A leucine in a loop, just after a glycine, was the most distinctive residue of this site, offering a hydrophobic knob for a binder to close around. It belonged to the target, the dihydrolipoamide acetyltransferase component (E2) of the acetoin dehydrogenase complex from Bacillota.

Target sequence, possibly a single domain of the protein: MATEIIMPTLGLTMTEGTVDTWLKGEGDQVEKGEAVCTISSEKLSHDVEAPAEGTLIKILVPTGEVAPCKDAIGLIGEPGEEVSSKTEKKTQPKKLQKNHQTKNLNL

Starting minibinder, 83 residues: SNKYARKFSAREAEQYGDLVREILSYYRKGKSLEDIMRENFSRSLQKDILSMAYYMLDNGLVESDEERDDIKELIRVLERILN

The predicted pose of the binder on its target:
Amino acid sequence: MATEIIMPTLGLTMTEGTVDTWLKGEGDQVEKGEAVCTISSEKLSHDVEAPAEGTLIKILVPTGEVAPCKDAIGLIGEPGEEVSSKTEKKTQPKKLQKNHQTKNLNL
Amino acid sequence: SNKYARKFSAREAEQYGDLVREILSYYRKGKSLEDIMRENFSRSLQKDILSMAYYMLDNGLVESDEERDDIKELIRVLERILN
Repeated sequence: MATEIIMPTLGLTMTEGTVDTWLKGEGDQVEKGEAVCTISSEKLSHDVEAPAEGTLIKILVPTGEVAPCKDAIGLIGEPGEEVSSKTEKKTQPKKLQKNHQTKNLNL
Repeated sequence: SNKYARKFSAREAEQYGDLVREILSYYRKGKSLEDIMRENFSRSLQKDILSMAYYMLDNGLVESDEERDDIKELIRVLERILN
């Protein structure tokens, strides 16, 4: 379901890279081949391209952080997929609860 | 025209040229170019390495006949992998 964005290797002795900046945020639509972040080693910077179209649903390694090469740094979900956060289940049925007002029913 | 042709800035040419030469140093020590490419580099970076290899040949940025032959072999391997 989710497609991983992988920290690329930029040199044969490179074991980890730095995410210099994310070019997309969580919730953004991406196209296959679109640059989603820039990463660097000591010698080379390279844009990381989305491996598939979809929604950037999770940034696993934020801007400025380091990740081992070949580890996931982000997740792409289905096109149009909403970025979930644990929404509290307290959607107010506040209008419905406000039907208490009608309980004042002297109307 | 070559679908892997691209232009390189002077900075890029230095950076990617150094990467190509690093790759060739491992090849000369006996590592398979296919293994180097598949084990270490994403498809996107493999395309840029291939583009740089062509750029080096086209602009005479090779230091010896041996390096030229090694770059040609790198091209052959990458075109096979990417196709």

All structures and binding outcomes described here were computed, and none was measured.

That leucine, target L12, was initially surrounded by binder residues E22 and Y26 in helix 1, I36 and N40 in helix 2, and F41 in the following loop. The binder's Q15 and Y16 met target L44 on a strand, while its L45 reached target L10 and H46. Each round applied substitutions to the parent sequence, meaning the best design up to that point. Below, residues belong to the binder unless marked as the target's.

## Round 1: Q15M, D18Y, L19V and S42H

In helix 1, Q15 hydrogen-bonded to the backbone of target K43 and leaned on target L44, D18 had no lasting contact, and L19 grazed target L10, G11 and L44. The loop residue S42 just reached target P8.

Together, the substitutions were expected to hurt binding and were dropped. The variant could not be placed reliably on the target, so no contacts were available to explain the loss.

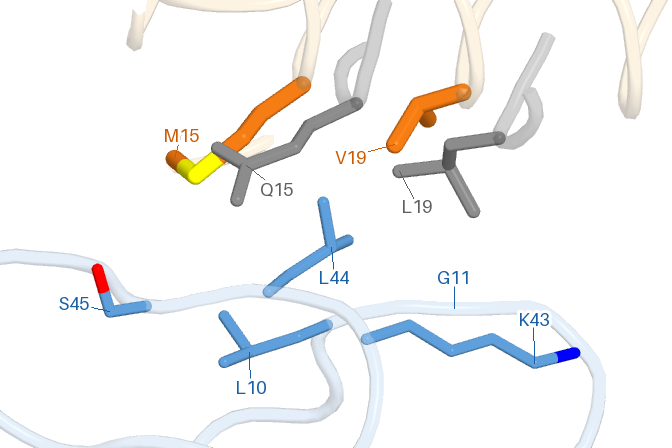
Q15M and L19V near target L10, K43 and L44, with old side chains in gray, new ones in orange and target residues in blue. These views use one predicted model apiece and draw its polar contacts as dashes; the discussion ignores those that don't recur across predictions.

## Round 2: N40I

N40, in helix 2, lay against target L12 and made a backbone hydrogen bond to target T9.

Isoleucine was expected to help, and it entered the parent sequence. I40 rested on both target T9 and L12. Elsewhere, Y16 gained a hydrogen bond to target H46, while E22 lost one to the backbone of target L12. A branched hydrocarbon probably suited the leucine better than a polar amide, which is costly to shield from water.

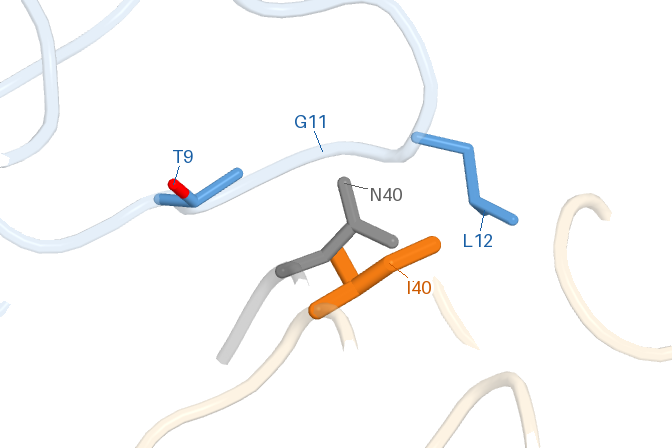
N40I beside target T9, G11 and L12.

## Round 3: L45V and E79D

L45, in helix 3, contacted target L10 and H46, whereas E79, in helix 4, had no consistent partner on the target.

Shortening both side chains was expected to help, and both changes were kept. V45 touched the same residues as the leucine, and D79 stayed out of the interface. Valine may have fitted more comfortably, but the contacts did not explain the gain or show which substitution produced it.

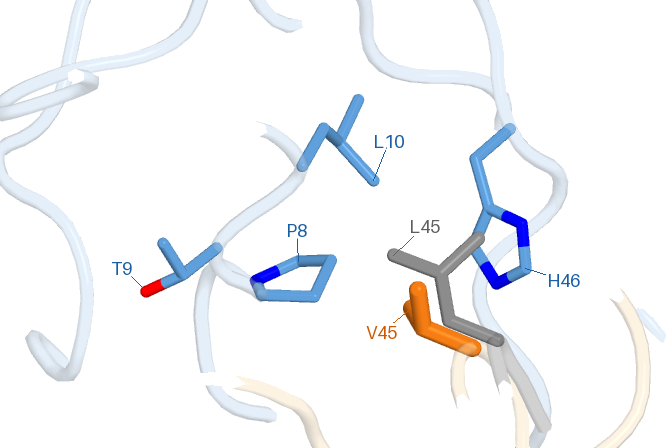
L45V with target P8, T9, L10 and H46.

## Round 4: Q15M

In the parent sequence, Q15 of helix 1 now sat against target K43 and L44.

Methionine at this position was expected to hurt badly, so glutamine stayed. No dependable binding arrangement emerged. Methionine has a similar reach but lacks the hydrogen-bonding amide, which suggested that the position needed a polar group.

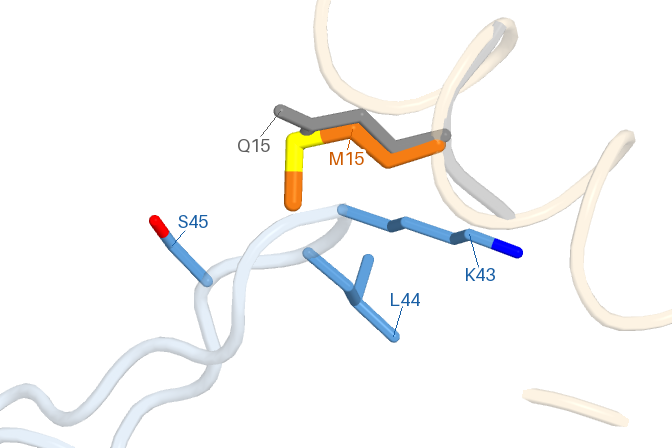
Q15M near target K43, L44 and S45, with the variant laid onto the earlier design's pose.

## Round 5: I36D and I40V

Both of these helix 2 isoleucines touched target L12, and I40 also met target T9.

The pair was expected to hurt and was discarded. D36 and V40 preserved those contacts, and V40 added a backbone hydrogen bond to target T9, but D48 lost a hydrogen bond to target H46. Placing a charge beside the leucine or trimming its hydrophobic cover could each have been responsible.

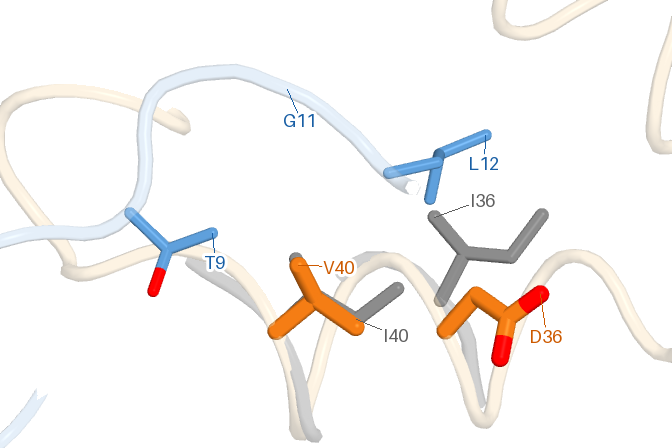
I36D and I40V around target T9, G11 and L12.

## Round 6: Y16F, E22F, I36F and I40S

Y16, in helix 1, lay on target L44 and hydrogen-bonded to target H46. E22, I36 and I40 all bordered target L12, with I40 extending to target T9.

This combination was expected to hurt severely, and the parent sequence stood. The variant had no trustworthy position on the target. Plausible causes included the missing tyrosine hydroxyl, crowding by new rings around the leucine, and the small polar serine at position 40.

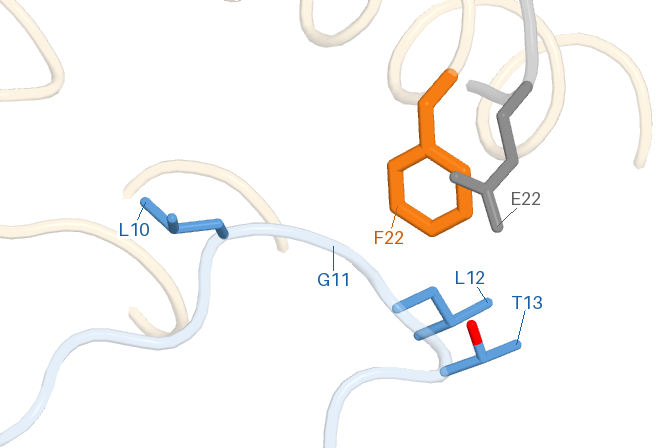
E22F next to target L10, G11, L12 and T13.

## Round 7: I23L

I23, in helix 1, was another neighbour of target L12.

Swapping it for its isomer was expected to hurt, so isoleucine remained. L23 still touched target L12, leaving the loss unexplained by contacts. Moving the side chain's branch point may have worsened the fit against the target or within the binder.

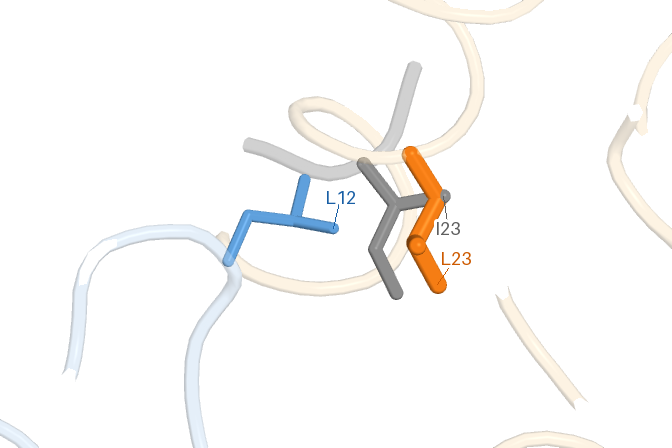
I23L beside target L12.

## Round 8: Q15H

Q15 still rested against target K43 and L44 from helix 1.

Histidine was expected to help and was carried forward. H15 stayed on target L44 and formed a hydrogen bond to the backbone of target L10. Its surroundings shifted too: E12 reached target L44, while Y16 lost its bond to target H46, I36 left target L12 and F41 left target L10. The polar ring probably linked the target's strand and loop in a way that methionine could not.

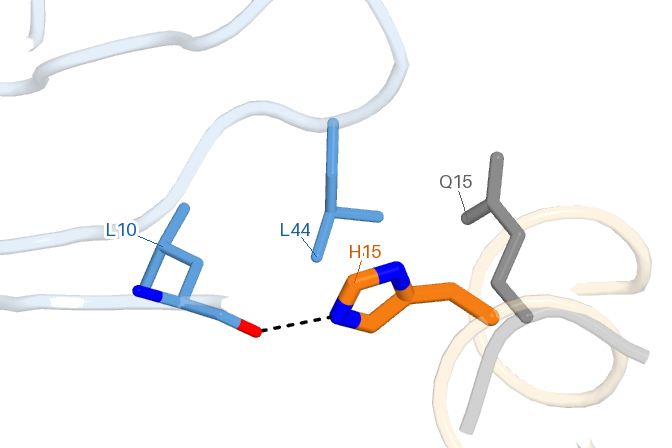
Q15H with target L10 and L44, the old binder laid onto the new pose.

## Round 9: L19F and E39A

L19, in helix 1, covered target G11 and L12. E39, in helix 2, made a backbone hydrogen bond to target K70.

The two substitutions were expected to hurt greatly, and neither was kept. The modelled complex was too uncertain to read. Since alanine retains the backbone atoms needed for such a bond, the bulky phenylalanine was a suspect, though removing a negative charge near the target's lysine could also have mattered.

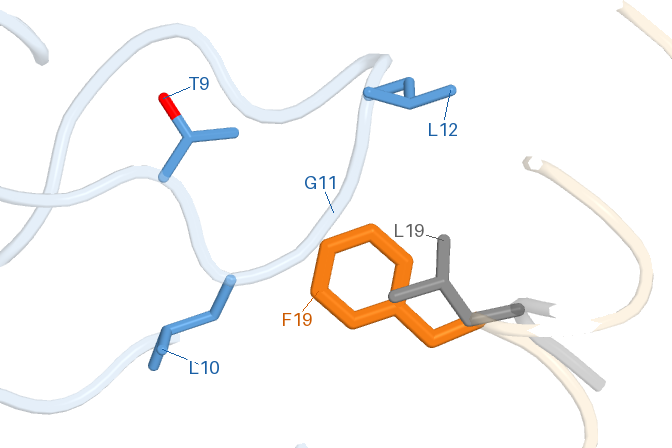
L19F near target T9, L10, G11 and L12.

## Round 10: L19Y and F41N

L19 and the loop residue F41 both lay against target G11 and L12, and F41 also touched target T9.

Changing both was expected to hurt a great deal, and the variant was set aside without a credible docked structure. Tyrosine may have crowded the target's loop, while asparagine removed a broad hydrophobic face. Their effects could not be separated.

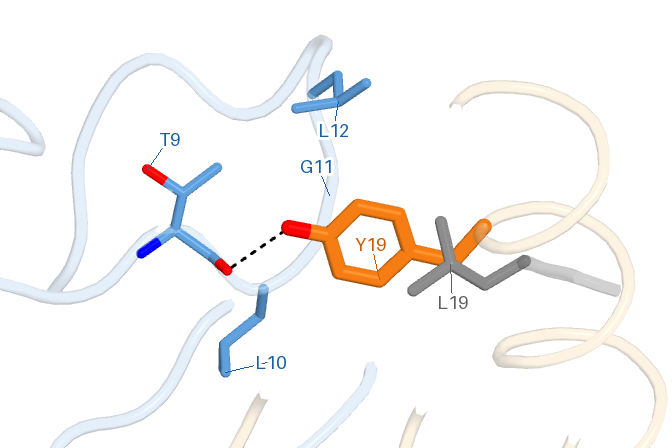
L19Y alongside target T9, L10, G11 and L12.

## Round 11: E12D, E39K, F41L and S44T

E12, in helix 1, touched target L44, and E39 held its backbone bond to target K70. F41 spanned target T9, G11 and L12, while S44, in helix 3, hydrogen-bonded to target H46.

The set was expected to hurt sharply and was rejected. No reliable placement was found. K39 might have repelled target K70, or the smaller residues at positions 12 and 41 might have fallen short of their partners.

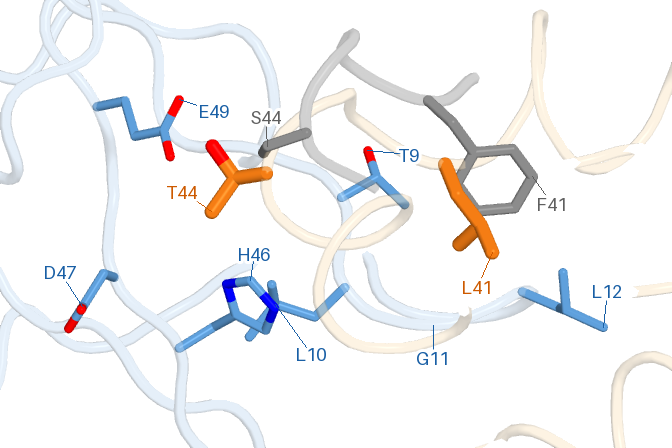
F41L and S44T with target T9, G11, L12, H46 and E49.

## Round 12: D48T

D48, in helix 3, made only glancing contact with target H46 at this stage.

Threonine was expected to help substantially, and it joined the parent sequence. T48 likewise only brushed target H46, while S44 gained contact with target E49 and I40 drew away from target T9. These small shifts did not account for so large a gain. One possibility was that removing the aspartate's charge relieved repulsion from target E49.

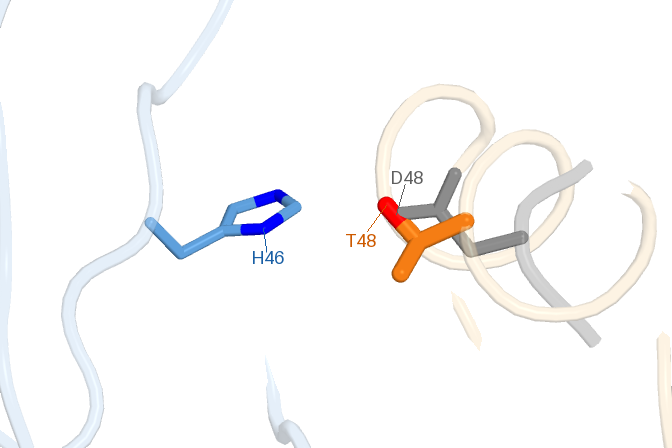
D48T beside target H46.

## Round 13: R11K

R11, in helix 1, hydrogen-bonded to the backbone of target E42 and ran alongside target K43.

Lysine was expected to make little difference, so the parent sequence kept arginine. K11 held the contact with target K43 without the hydrogen bond, implying that this bond contributed little.

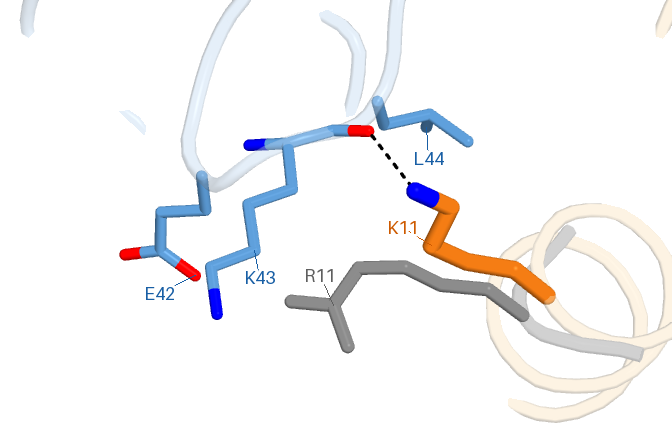
R11K with target E42, K43 and L44.

## Round 14: L61K

L61 occupied a binder loop and had no persistent contact with the target.

The substitution was expected neither to help nor to hurt, and it was not adopted. K61 also stayed clear of the target, which probably explained why a new charge was tolerated.

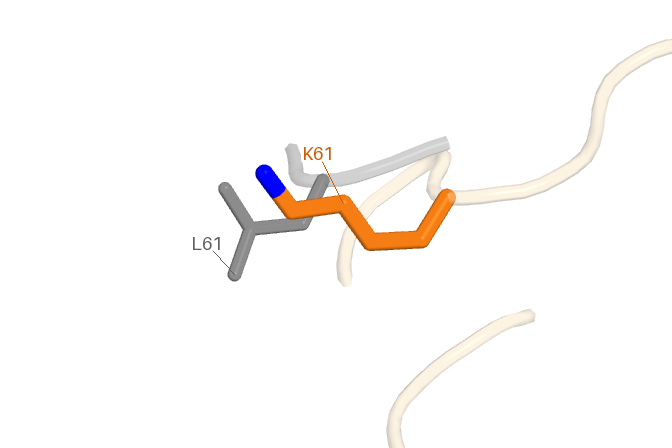
L61K, with no target residue close enough to be drawn.

## Round 15: E12K

E12 leaned on target L44 from helix 1.

Reversing its charge was expected to hurt markedly, so glutamate was retained. K12 still met target L44. Helix 3 gained contacts, with S44 settling against target H46 and bonding to the backbone of target D47, and V45 making a backbone hydrogen bond to target H46. However, E39 lost its bond to target K70 and F41 left target G11. Repulsion from nearby target K43 may have nudged the binder into a poorer position.

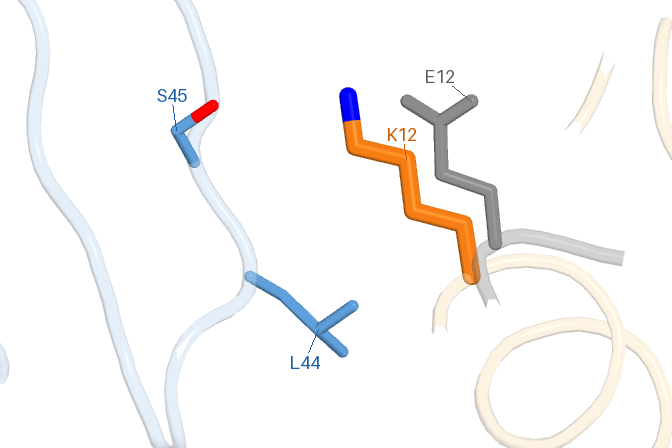
E12K near target L44 and S45.

## Round 16: I40A

I40, in helix 2, pressed against target L12.

Cutting it back to alanine was expected to hurt badly, and isoleucine stayed. A40 scarcely reached target T9, L12 and K70. Together with the gain from N40I, and the losses in combinations containing valine or serine here, this pointed to a need for ample hydrophobic bulk beside the leucine.

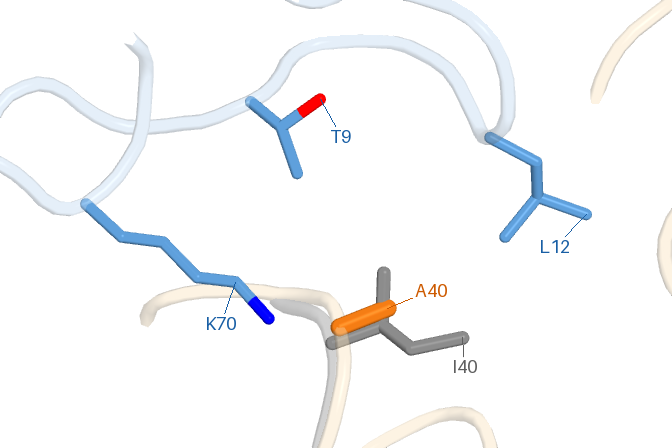
I40A with target T9, L12 and K70.

## Round 17: L19F

L19, changed alone this time, lay over target G11 and L12.

Phenylalanine was expected to hurt severely and was not kept. F19 contacted target L10, G11 and L44 but no longer target L12. Y16 gained a bond to the backbone of target S45, I40 met target T9 and V45 met target L10. Meanwhile, R11 left target K43, E12 left target L44 and H15 lost its bond to target L10. The ring was probably too large for the space over the glycine and displaced helix 1.

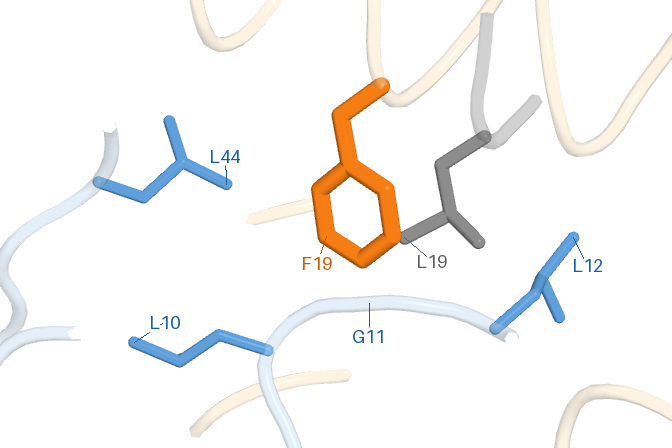
L19F among target L10, G11, L12 and L44.

## Round 18: A5P, R11K, S42T and S44G

A5, in a loop near the binder's start, had no regular target contact, and S42 skimmed target P8. R11 bonded to the backbone of target E42 and touched target K43, while S44 bonded to target H46 and touched target E49.

As a group, these substitutions were expected to help, and all were kept. P5 remained outside the interface, K11 lay along target K43 and L44, and T42 settled onto target P8. G44 hardly reached target H46 and E49, but T48 now hydrogen-bonded to that histidine. F41 lost contact with target G11. Threonine's extra methyl may have improved the fit against the proline, and glycine may have let helix 3 approach differently. R11K alone had been neutral, and none of the others was isolated.

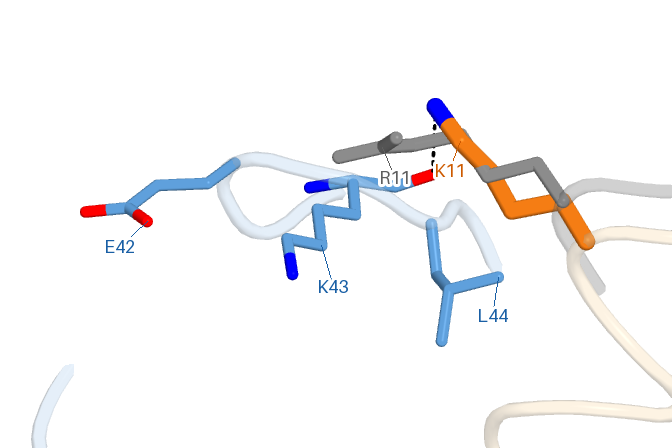
R11K beside target E42, K43 and L44.

## The resulting design

The best design overall came from round 18: SNKYPRKFSAKEAEHYGDLVREILSYYRKGKSLEDIMREIFTRGVQKTILSMAYYMLDNGLVESDEERDDIKELIRVLDRILN

It carried A5P, R11K, Q15H, N40I, S42T, S44G, L45V, D48T and E79D. Collectively, these were expected to help greatly relative to the starting sequence, and the interface was predicted with confidence.

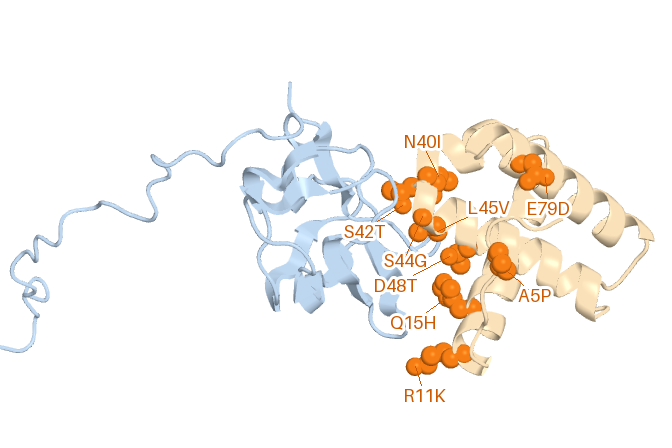
The whole final complex, with the target in pale blue, the binder in pale orange and side chains that differ from the start as orange spheres.

The predictions favored a close, largely hydrophobic rim around target L12, formed by E22, Y26, I40 and F41, with L19 over target G11. Isoleucine was preferred at positions 40 and 23, and leucine at 19. F41 also covered target T9, although its importance was never tested alone. Along target K43 and L44, the favored pattern was lysine or arginine at 11, glutamate at 12, and a histidine at 15 that could hydrogen-bond to the backbone of target L10.

Around target H46, the predictions favored compact, uncharged residues, most clearly threonine at 48, with G44 and V45 supported only in combinations. T42 against target P8, the backbone bond from E39 to target K70, and a salt bridge from K47 to target E49 completed the modelled interface. The choices to avoid, by these predictions, were an aromatic ring at 19, a small or polar residue at 40, methionine at 15, lysine at 12, leucine at 23 and aspartate at 48.